The binder covers a patch of the DUF933 domain-containing protein from Francisella tularensis where beta strands lie beside a helix. The strands offer backbone hydrogen bonds, while aromatic and aliphatic side chains form an oily surface with a few charges nearby.

The target sequence is: ALLNFHTYFTAGVKDVRAWTLPIGATAPQAAGVIHTDFDRGFIRAEVIAYDDYIKYNGEKCAKEAGKARLEGKEYIMKDGDVV

The starting design, a 65-residue minibinder, is: NFNITPDDKRDSVVATGTDGKNRQTLRMDKKTGELRQEQPAKDMSIADRIRMMRRLVDAAARAAQ

Modelled complex:
């Protein structure tokens, strides 16, 4: 079915985008899909799991519930992660 | 409820349809996999946009098989 790729989302004030990743992609690799320079400049990303983002209806409440995680270079992206 | 059509000129796939209230248009770049919402509804929250995009990505993946 859908096992060959994961999808992650970036959510800004005016723009929501989805990005396709090979399974096993690290957080820097995910940033590199947006722009190749972001891989090299990656330090950390704030990640909210898809289910938590939906459960709390957005970033604000998910952060207040302690679901926003600061992840480093070794983090393996999960399907549906919101950055 | 989305219609999924190829746009070979732009090397993309376009999905159009309604979410019960507003017409939505999403475009996926076949080369990068980037998915963009091209006319978001004024009353749609960011969470609702992500939920809809998740459904569309799943539908597009099935259509691409």
């Amino acid at each position: 079915a859908l096992l060959n790729f994961h999808t992650y989302f970036t959510a800004g004030v005016k723009d929501v985008r989805a990005w396709t990743l090979p399974i096993g992609a690290t957080a820097p690799q995910a940033a590199g899909v947006i722009h190749t320079d972001f891989d090299r400049g990656f330090i950390r990303a704030e990640v909210i799991a898809y289910d938590d983002y939906i459960k709390y209806n957005g970033e604000k409440c998910a952060k207040e519930a302690g679901k926003a995680r600061l992840e480093g270079k070794e983090y393996i992206m999960k399907d549906g992660d919101v950055v | 409820n989305f219609n999924i059509t190829p746009d070979d000129k732009r090397d993309s796939v376009v999905a159009t349809g309604t979410d019960g209230k507003n017409r939505q248009t999403l475009r996926m770049d076949k080369k990068t996999g980037e998915l963009r919402q091209e006319q978001p509804a004024k009353d749609m929250s960011i969470a609702d946009r992500i939920r809809m995009m998740r459904r569309l990505v799943d539908a597009a993946a099935r259509a691409a098989q």

The binder's fourth strand runs along target R17 to T20, and its helix rests against target F9, Y50, Y53 and their neighbors. All the structures and changes in binding described here are computed, not measured.

The first step makes two substitutions in the binder's helix, I50S and M53E, and is expected to weaken binding. Binder I50 nestles among target F9, Y50, Y53 and V82, while M53 lies against target V16 and R17. The variant cannot be placed reliably on the target. A small polar serine and a charged glutamate are probably poor stand-ins for these greasy side chains, though their effects cannot be separated.

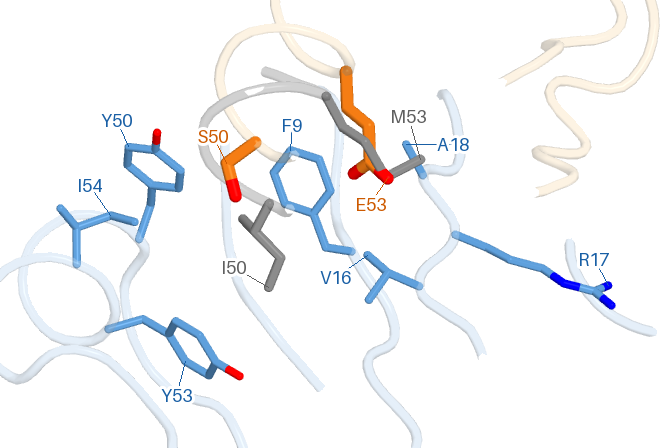
I50S and M53E are laid onto the earlier pose near target F9, V16, R17, Y50 and Y53, with old side chains in gray, new ones in orange and target residues in blue. The close-ups each come from a single predicted structure, whose polar contacts are dashed; the discussion ignores those that don't recur across predictions.

Again from the starting design, the E34I and L35F form is predicted to perform about on a par with the best design so far. On the fourth strand, E34 makes a salt bridge to target R17 and leans on target W19, whereas isoleucine only grazes target T20. Phenylalanine at binder position 35 loses leucine's backbone hydrogen bond to target A18 but spreads across target T7, A18 and W19. Broader packing may offset the lost polar contacts. Neither substitution is kept.

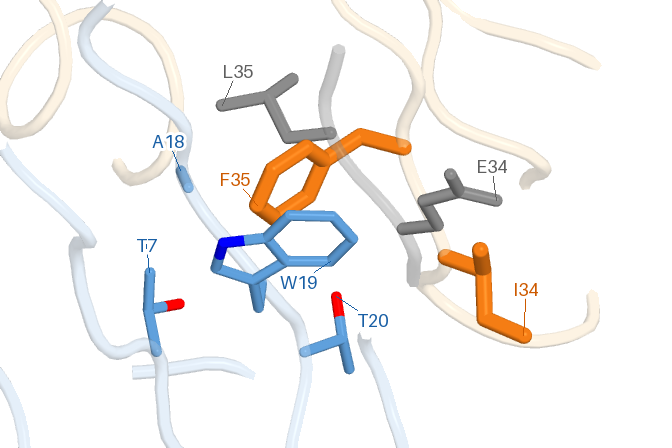
E34I and L35F appear beside target T7, A18, W19 and T20, with the old binder laid onto the new pose.

Next come R51F and R54L in the helix, which would seem to leave predicted affinity lower. Binder R51 touches target I54, and binder R54 lies on target F9 and Y50 while pairing with target D79. No dependable pose emerges for the variant. Arginine offers both a hydrocarbon stem and a charged tip, and leucine can imitate only the stem, which may explain part of the loss.

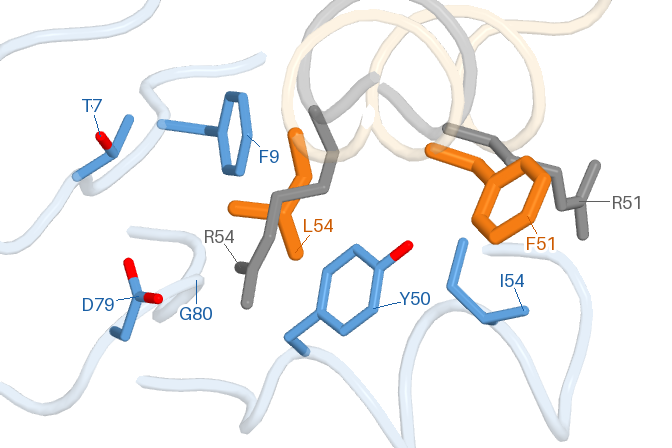
R51F and R54L are shown with target F9, Y50, I54 and D79.

Relative to the best design so far, K42P with R49E is predicted to favor complex formation strongly. Binder position 42 is in a loop with no lasting target contact before or after, and helix position 49 touches target V16 as either arginine or glutamate. The contacts change on the fourth strand instead. Binder Q37 now hydrogen-bonds to the target's V16 backbone and to target R17, which it also lies against, while binder E34 loses its salt bridge and L35 its backbone bond. Proline may stiffen the loop, and glutamate may suit the neighborhood of target R17 better than another positive charge, but neither can be credited alone. Both are carried forward.

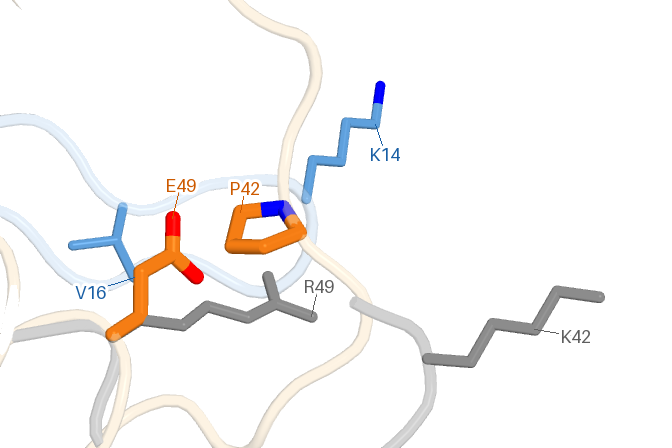
K42P and R49E are shown with target K14 and V16.

Under G33L and I50D, the computed affinity of this new design moves sharply downward. Binder G33 had made a backbone hydrogen bond to target T20, and binder I50 had sat among target F9, V16, Y50, Y53 and V82. The variant's placement is uncertain. Burying aspartate in that oily cluster would strip water from a charge, a likely cost whatever the leucine contributes.

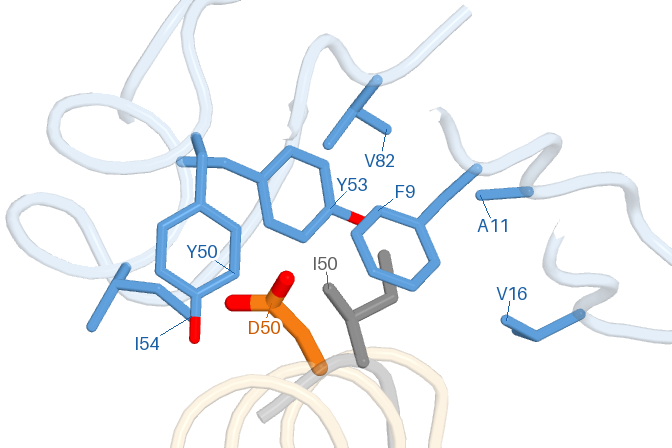
I50D is laid onto the earlier pose among target F9, V16, Y50, Y53 and V82.

For L35F with A64Q, the predicted effect on binding is unfavorable. The phenylalanine recovers the backbone bond to target A18 but gives up leucine's contact with target W19, and glutamine near the helix's end loses a faint touch on target L3. Binder E34 regains its salt bridge, but G33 and Q37 lose their hydrogen bonds, and binder R36 comes close to the like charge of target R17. The strand appears to slip partway back to its starting arrangement.

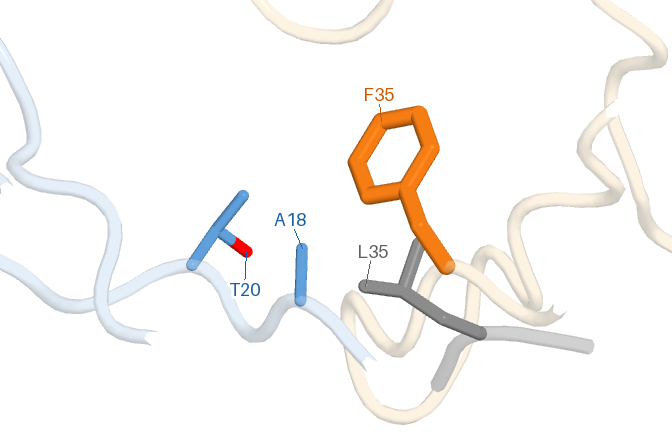
L35F appears beside target A18 and T20, with the old binder laid onto the new pose.

Together, A41S and R51W are expected to weaken binding greatly. Binder A41, in a loop, only brushes target K14, and serine makes no lasting contact. Tryptophan meets target I54 just as arginine did, yet binder Q37 loses its hydrogen bonds and A61 leaves target L2. The bulky ring may shift how the binder sits, although the loop substitution could also be responsible.

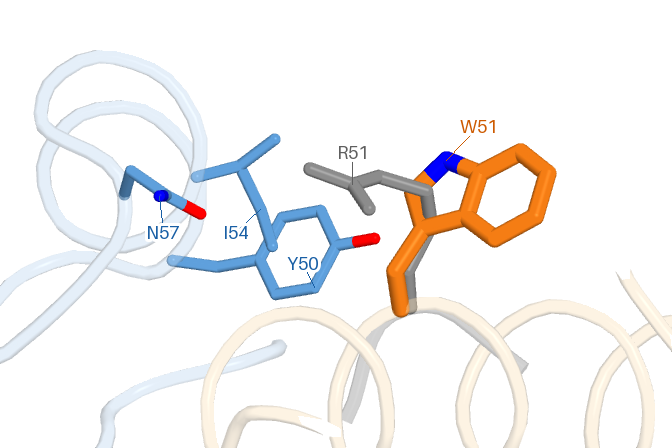
R51W is shown with target Y50, I54 and N57.

The T5K and A63L form is modelled as performing worse than the best design so far. Position 5 is on the binder's first strand and position 63 is near the end of its helix. Neither holds on to the target before or after, so the contacts do not explain this result.

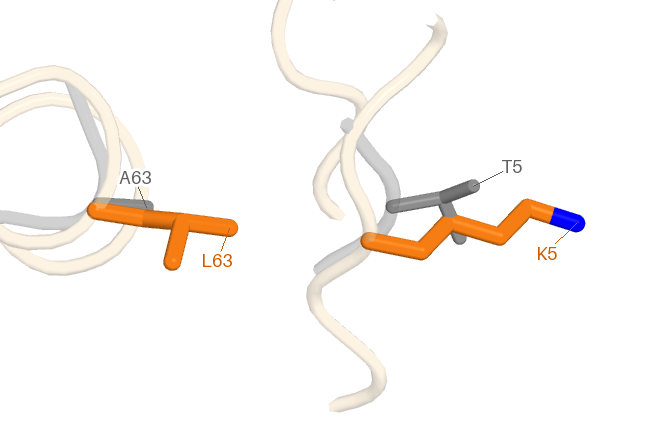
T5K and A63L are shown with no target residue close enough to draw.

It would seem that R51W paired with R54I leaves predicted affinity far lower. These substitutions remove the helix arginines that touch target I54, F9 and Y50, and no trustworthy pose remains. Isoleucine cannot form the salt bridge to target D79, so, as in the earlier step at these positions, extra hydrophobicity looks like a poor exchange for arginine's reach and charge.

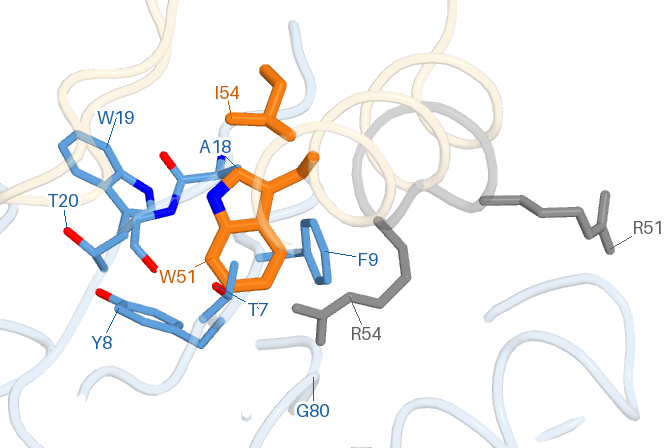
R51W and R54I are laid onto the earlier pose, with target T7, F9, A18 and W19 among the residues drawn.

Relative to the best design so far, Q37E with R51W is predicted to disfavor complex formation strongly. Binder Q37 had hydrogen-bonded to target R17 and the target's V16 backbone, and R51 had rested on target I54. The new contacts cannot be assigned with confidence. Glutamate might attract an arginine, but it lacks glutamine's hydrogen-bond donor. R51W, meanwhile, accompanies a large predicted loss each time it appears, though never on its own.

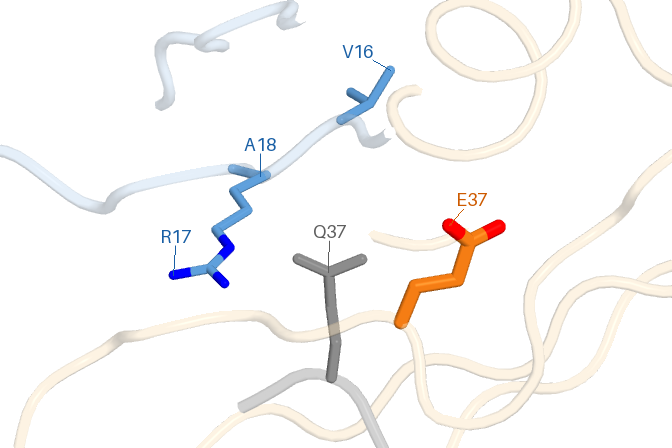
Q37E is shown with target V16, R17 and A18.

Under R10K and P40H, the binder's computed affinity moves upward. Neither position 10, in a loop, nor position 40, at the end of the fourth strand, keeps contact with the target in either form. Nearby, however, binder Q39 gains a hydrogen bond to the target's V16 backbone, while Q37 loses its bond to target R17. Removing proline may let the strand's end settle differently, though the lysine could also matter. Both substitutions join the best design so far.

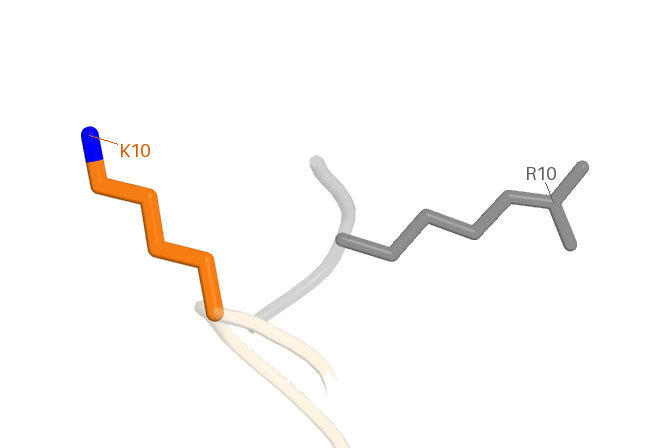
R10K is shown with the old binder laid onto the new pose and no target residue close enough to draw.

The modelled effect of R54K with V57A is strongly unfavorable. Lysine preserves the packing against target F9 and Y50 and the salt bridge to target D79, but alanine hardly reaches target T7, where valine had rested. Binder D58 now sits near the like charge of target D79, Q39 loses its hydrogen bond, and L35 leaves target T20. Keeping the salt bridge is apparently not enough when the surrounding fit loosens.

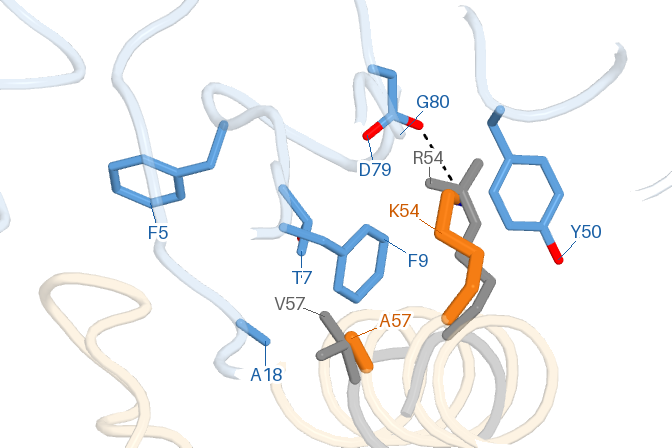
R54K and V57A are shown with target T7, F9, Y50 and D79.

Q39N and V57P are expected to weaken binding greatly. The original residues supply the bond to the target's V16 backbone and the packing against target T7, and the variant has no well-defined placement. Asparagine may be too short to make glutamine's bond, and proline, which lacks a backbone NH, is likely to disturb the middle of the helix.

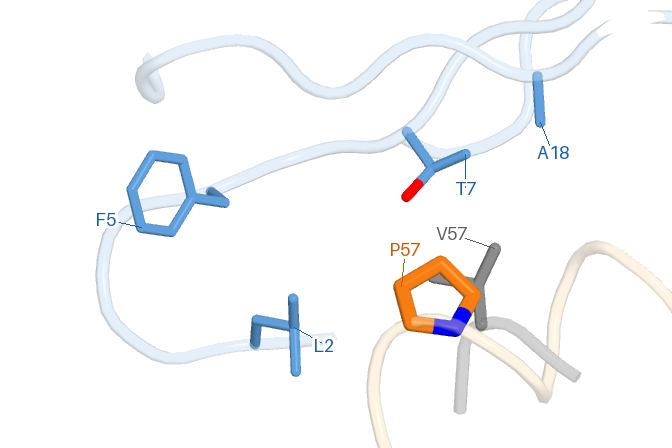
V57P is shown with target L2, F5, T7 and A18.

The G33A and D58S form is predicted to perform worse than the best design so far. Alanine keeps the backbone bond to target T20 and adds packing against target F5 and T20, while serine in the helix loses aspartate's slight touch on target L2. Binder I46 and V57 pick up target Y53 and F5 respectively, but L35 loses target W19. With these gains alongside the losses, the contacts offer no clear explanation.

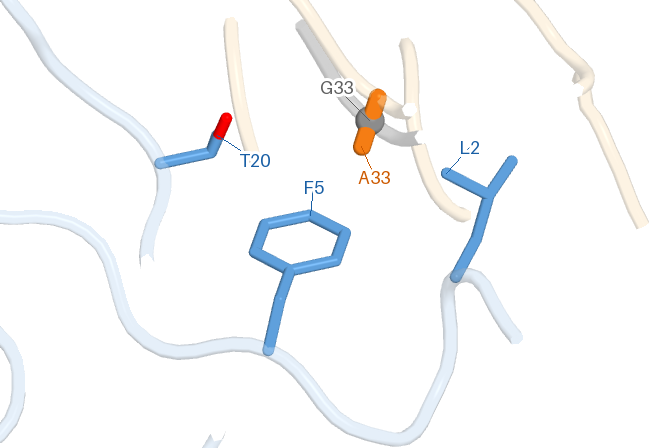
G33A is shown with target L2, F5 and T20.

It would seem that M28Y with A47S leaves computed affinity much lower. On the binder's third strand, tyrosine touches target F5 as methionine did. In the helix, serine retains alanine's contacts with target Y53 and N57 and adds a hydrogen bond to the latter. Binder Q37 regains its bond to target R17, but Q39 and M53 both lose hold of target V16. New hydrogen bonds may gain little when they merely replace bonds to water.

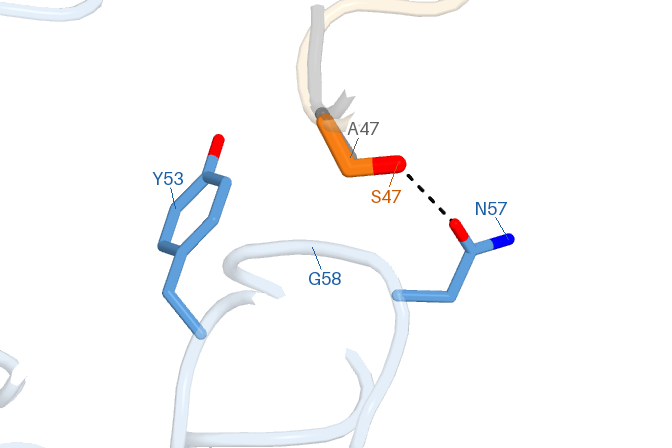
A47S is shown with target Y53, N57 and G58.

Relative to the best design so far, A47M with V57A is expected to disfavor complex formation strongly. Methionine adds target I54 to the existing contacts with target Y53 and N57, while alanine at binder position 57 again only skims target T7. Binder I46, E49 and Q65 gain contacts with target D15, the V16 backbone and L3 respectively, but Q39 loses its hydrogen bond. More bulk at one end of the helix and less farther along may tilt it out of its preferred fit.

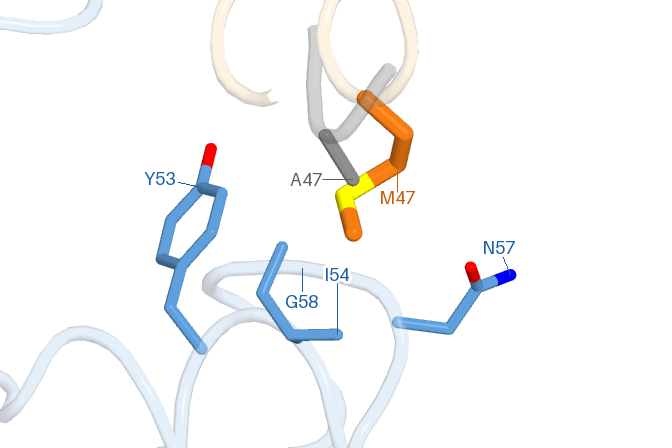
A47M is shown with target Y53, I54 and N57.

Under G33Q and A59V, predicted affinity moves upward. Glutamine keeps glycine's backbone bond to target T20 and adds a side chain that lies against target F5. Helix position 59 has no lasting target contact as either residue. Binder V57 also reaches target F5, while M53 loses target V16. Covering F5 may help, but the G33A variant also covers it and fares worse, so the particular side chain or the accompanying substitution probably matters. Both substitutions are kept.

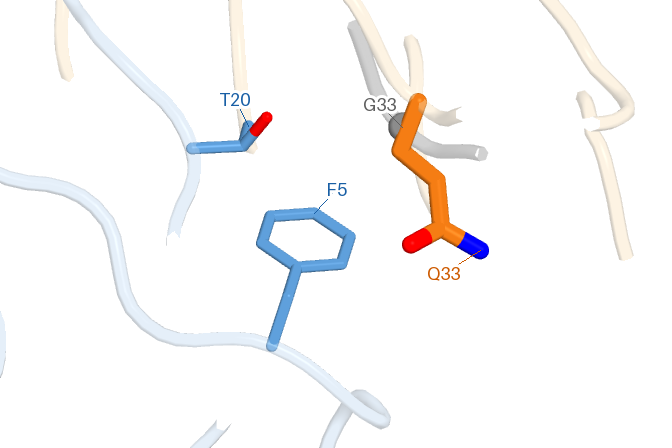
G33Q is shown with target F5 and T20.

The best design overall therefore carries R10K, G33Q, P40H, K42P, R49E and A59V. It is predicted to bind far better than the starting design, with a confidently modelled interface.

Its sequence is: NFNITPDDKKDSVVATGTDGKNRQTLRMDKKTQELRQEQHAPDMSIADEIRMMRRLVDVAARAAQ

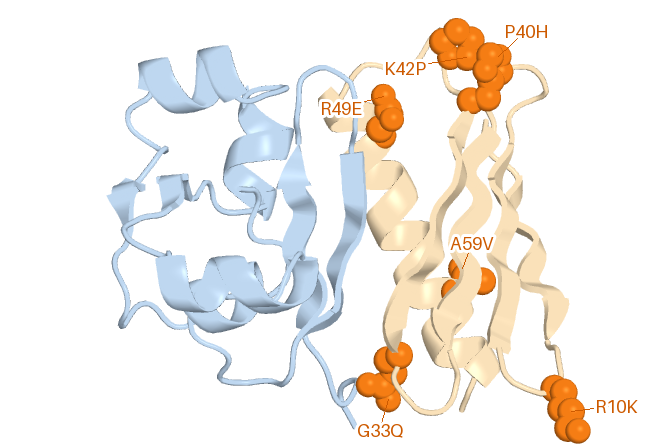
The whole final complex shows the target in pale blue and the binder in pale orange, with side chains that differ from the start as orange spheres.

For this target, the predictions favor a helix that covers the oily patch and a strand that supplies hydrogen bonds beside it. In the helix, that means a hydrophobic I50 among target F9, V16, Y50, Y53 and V82, and an arginine at binder position 54 that lies across the aromatic rings and pairs with target D79. Around them, the favored binder keeps a small A47, R51 against target I54, M53 against target F9, V57 against target F5 and T7, and A61 against target L3 and F5. Binder E49, beside target V16, comes with the largest predicted gain, together with the loop proline at 42.

Along the strand, the predictions favor glutamines at binder positions 33, 37 and 39, hydrogen-bonded to target T20, A18 and V16 respectively, with L35 lying over target A18 to T20. They disfavor designs with polar or charged residues at binder position 50, aromatic rings at 51, replacements for A47 or R54, or alanine or proline at 57. Each of these preferences is inferred from paired substitutions, and even pairs that make no steady contact with the target can move predicted binding either way.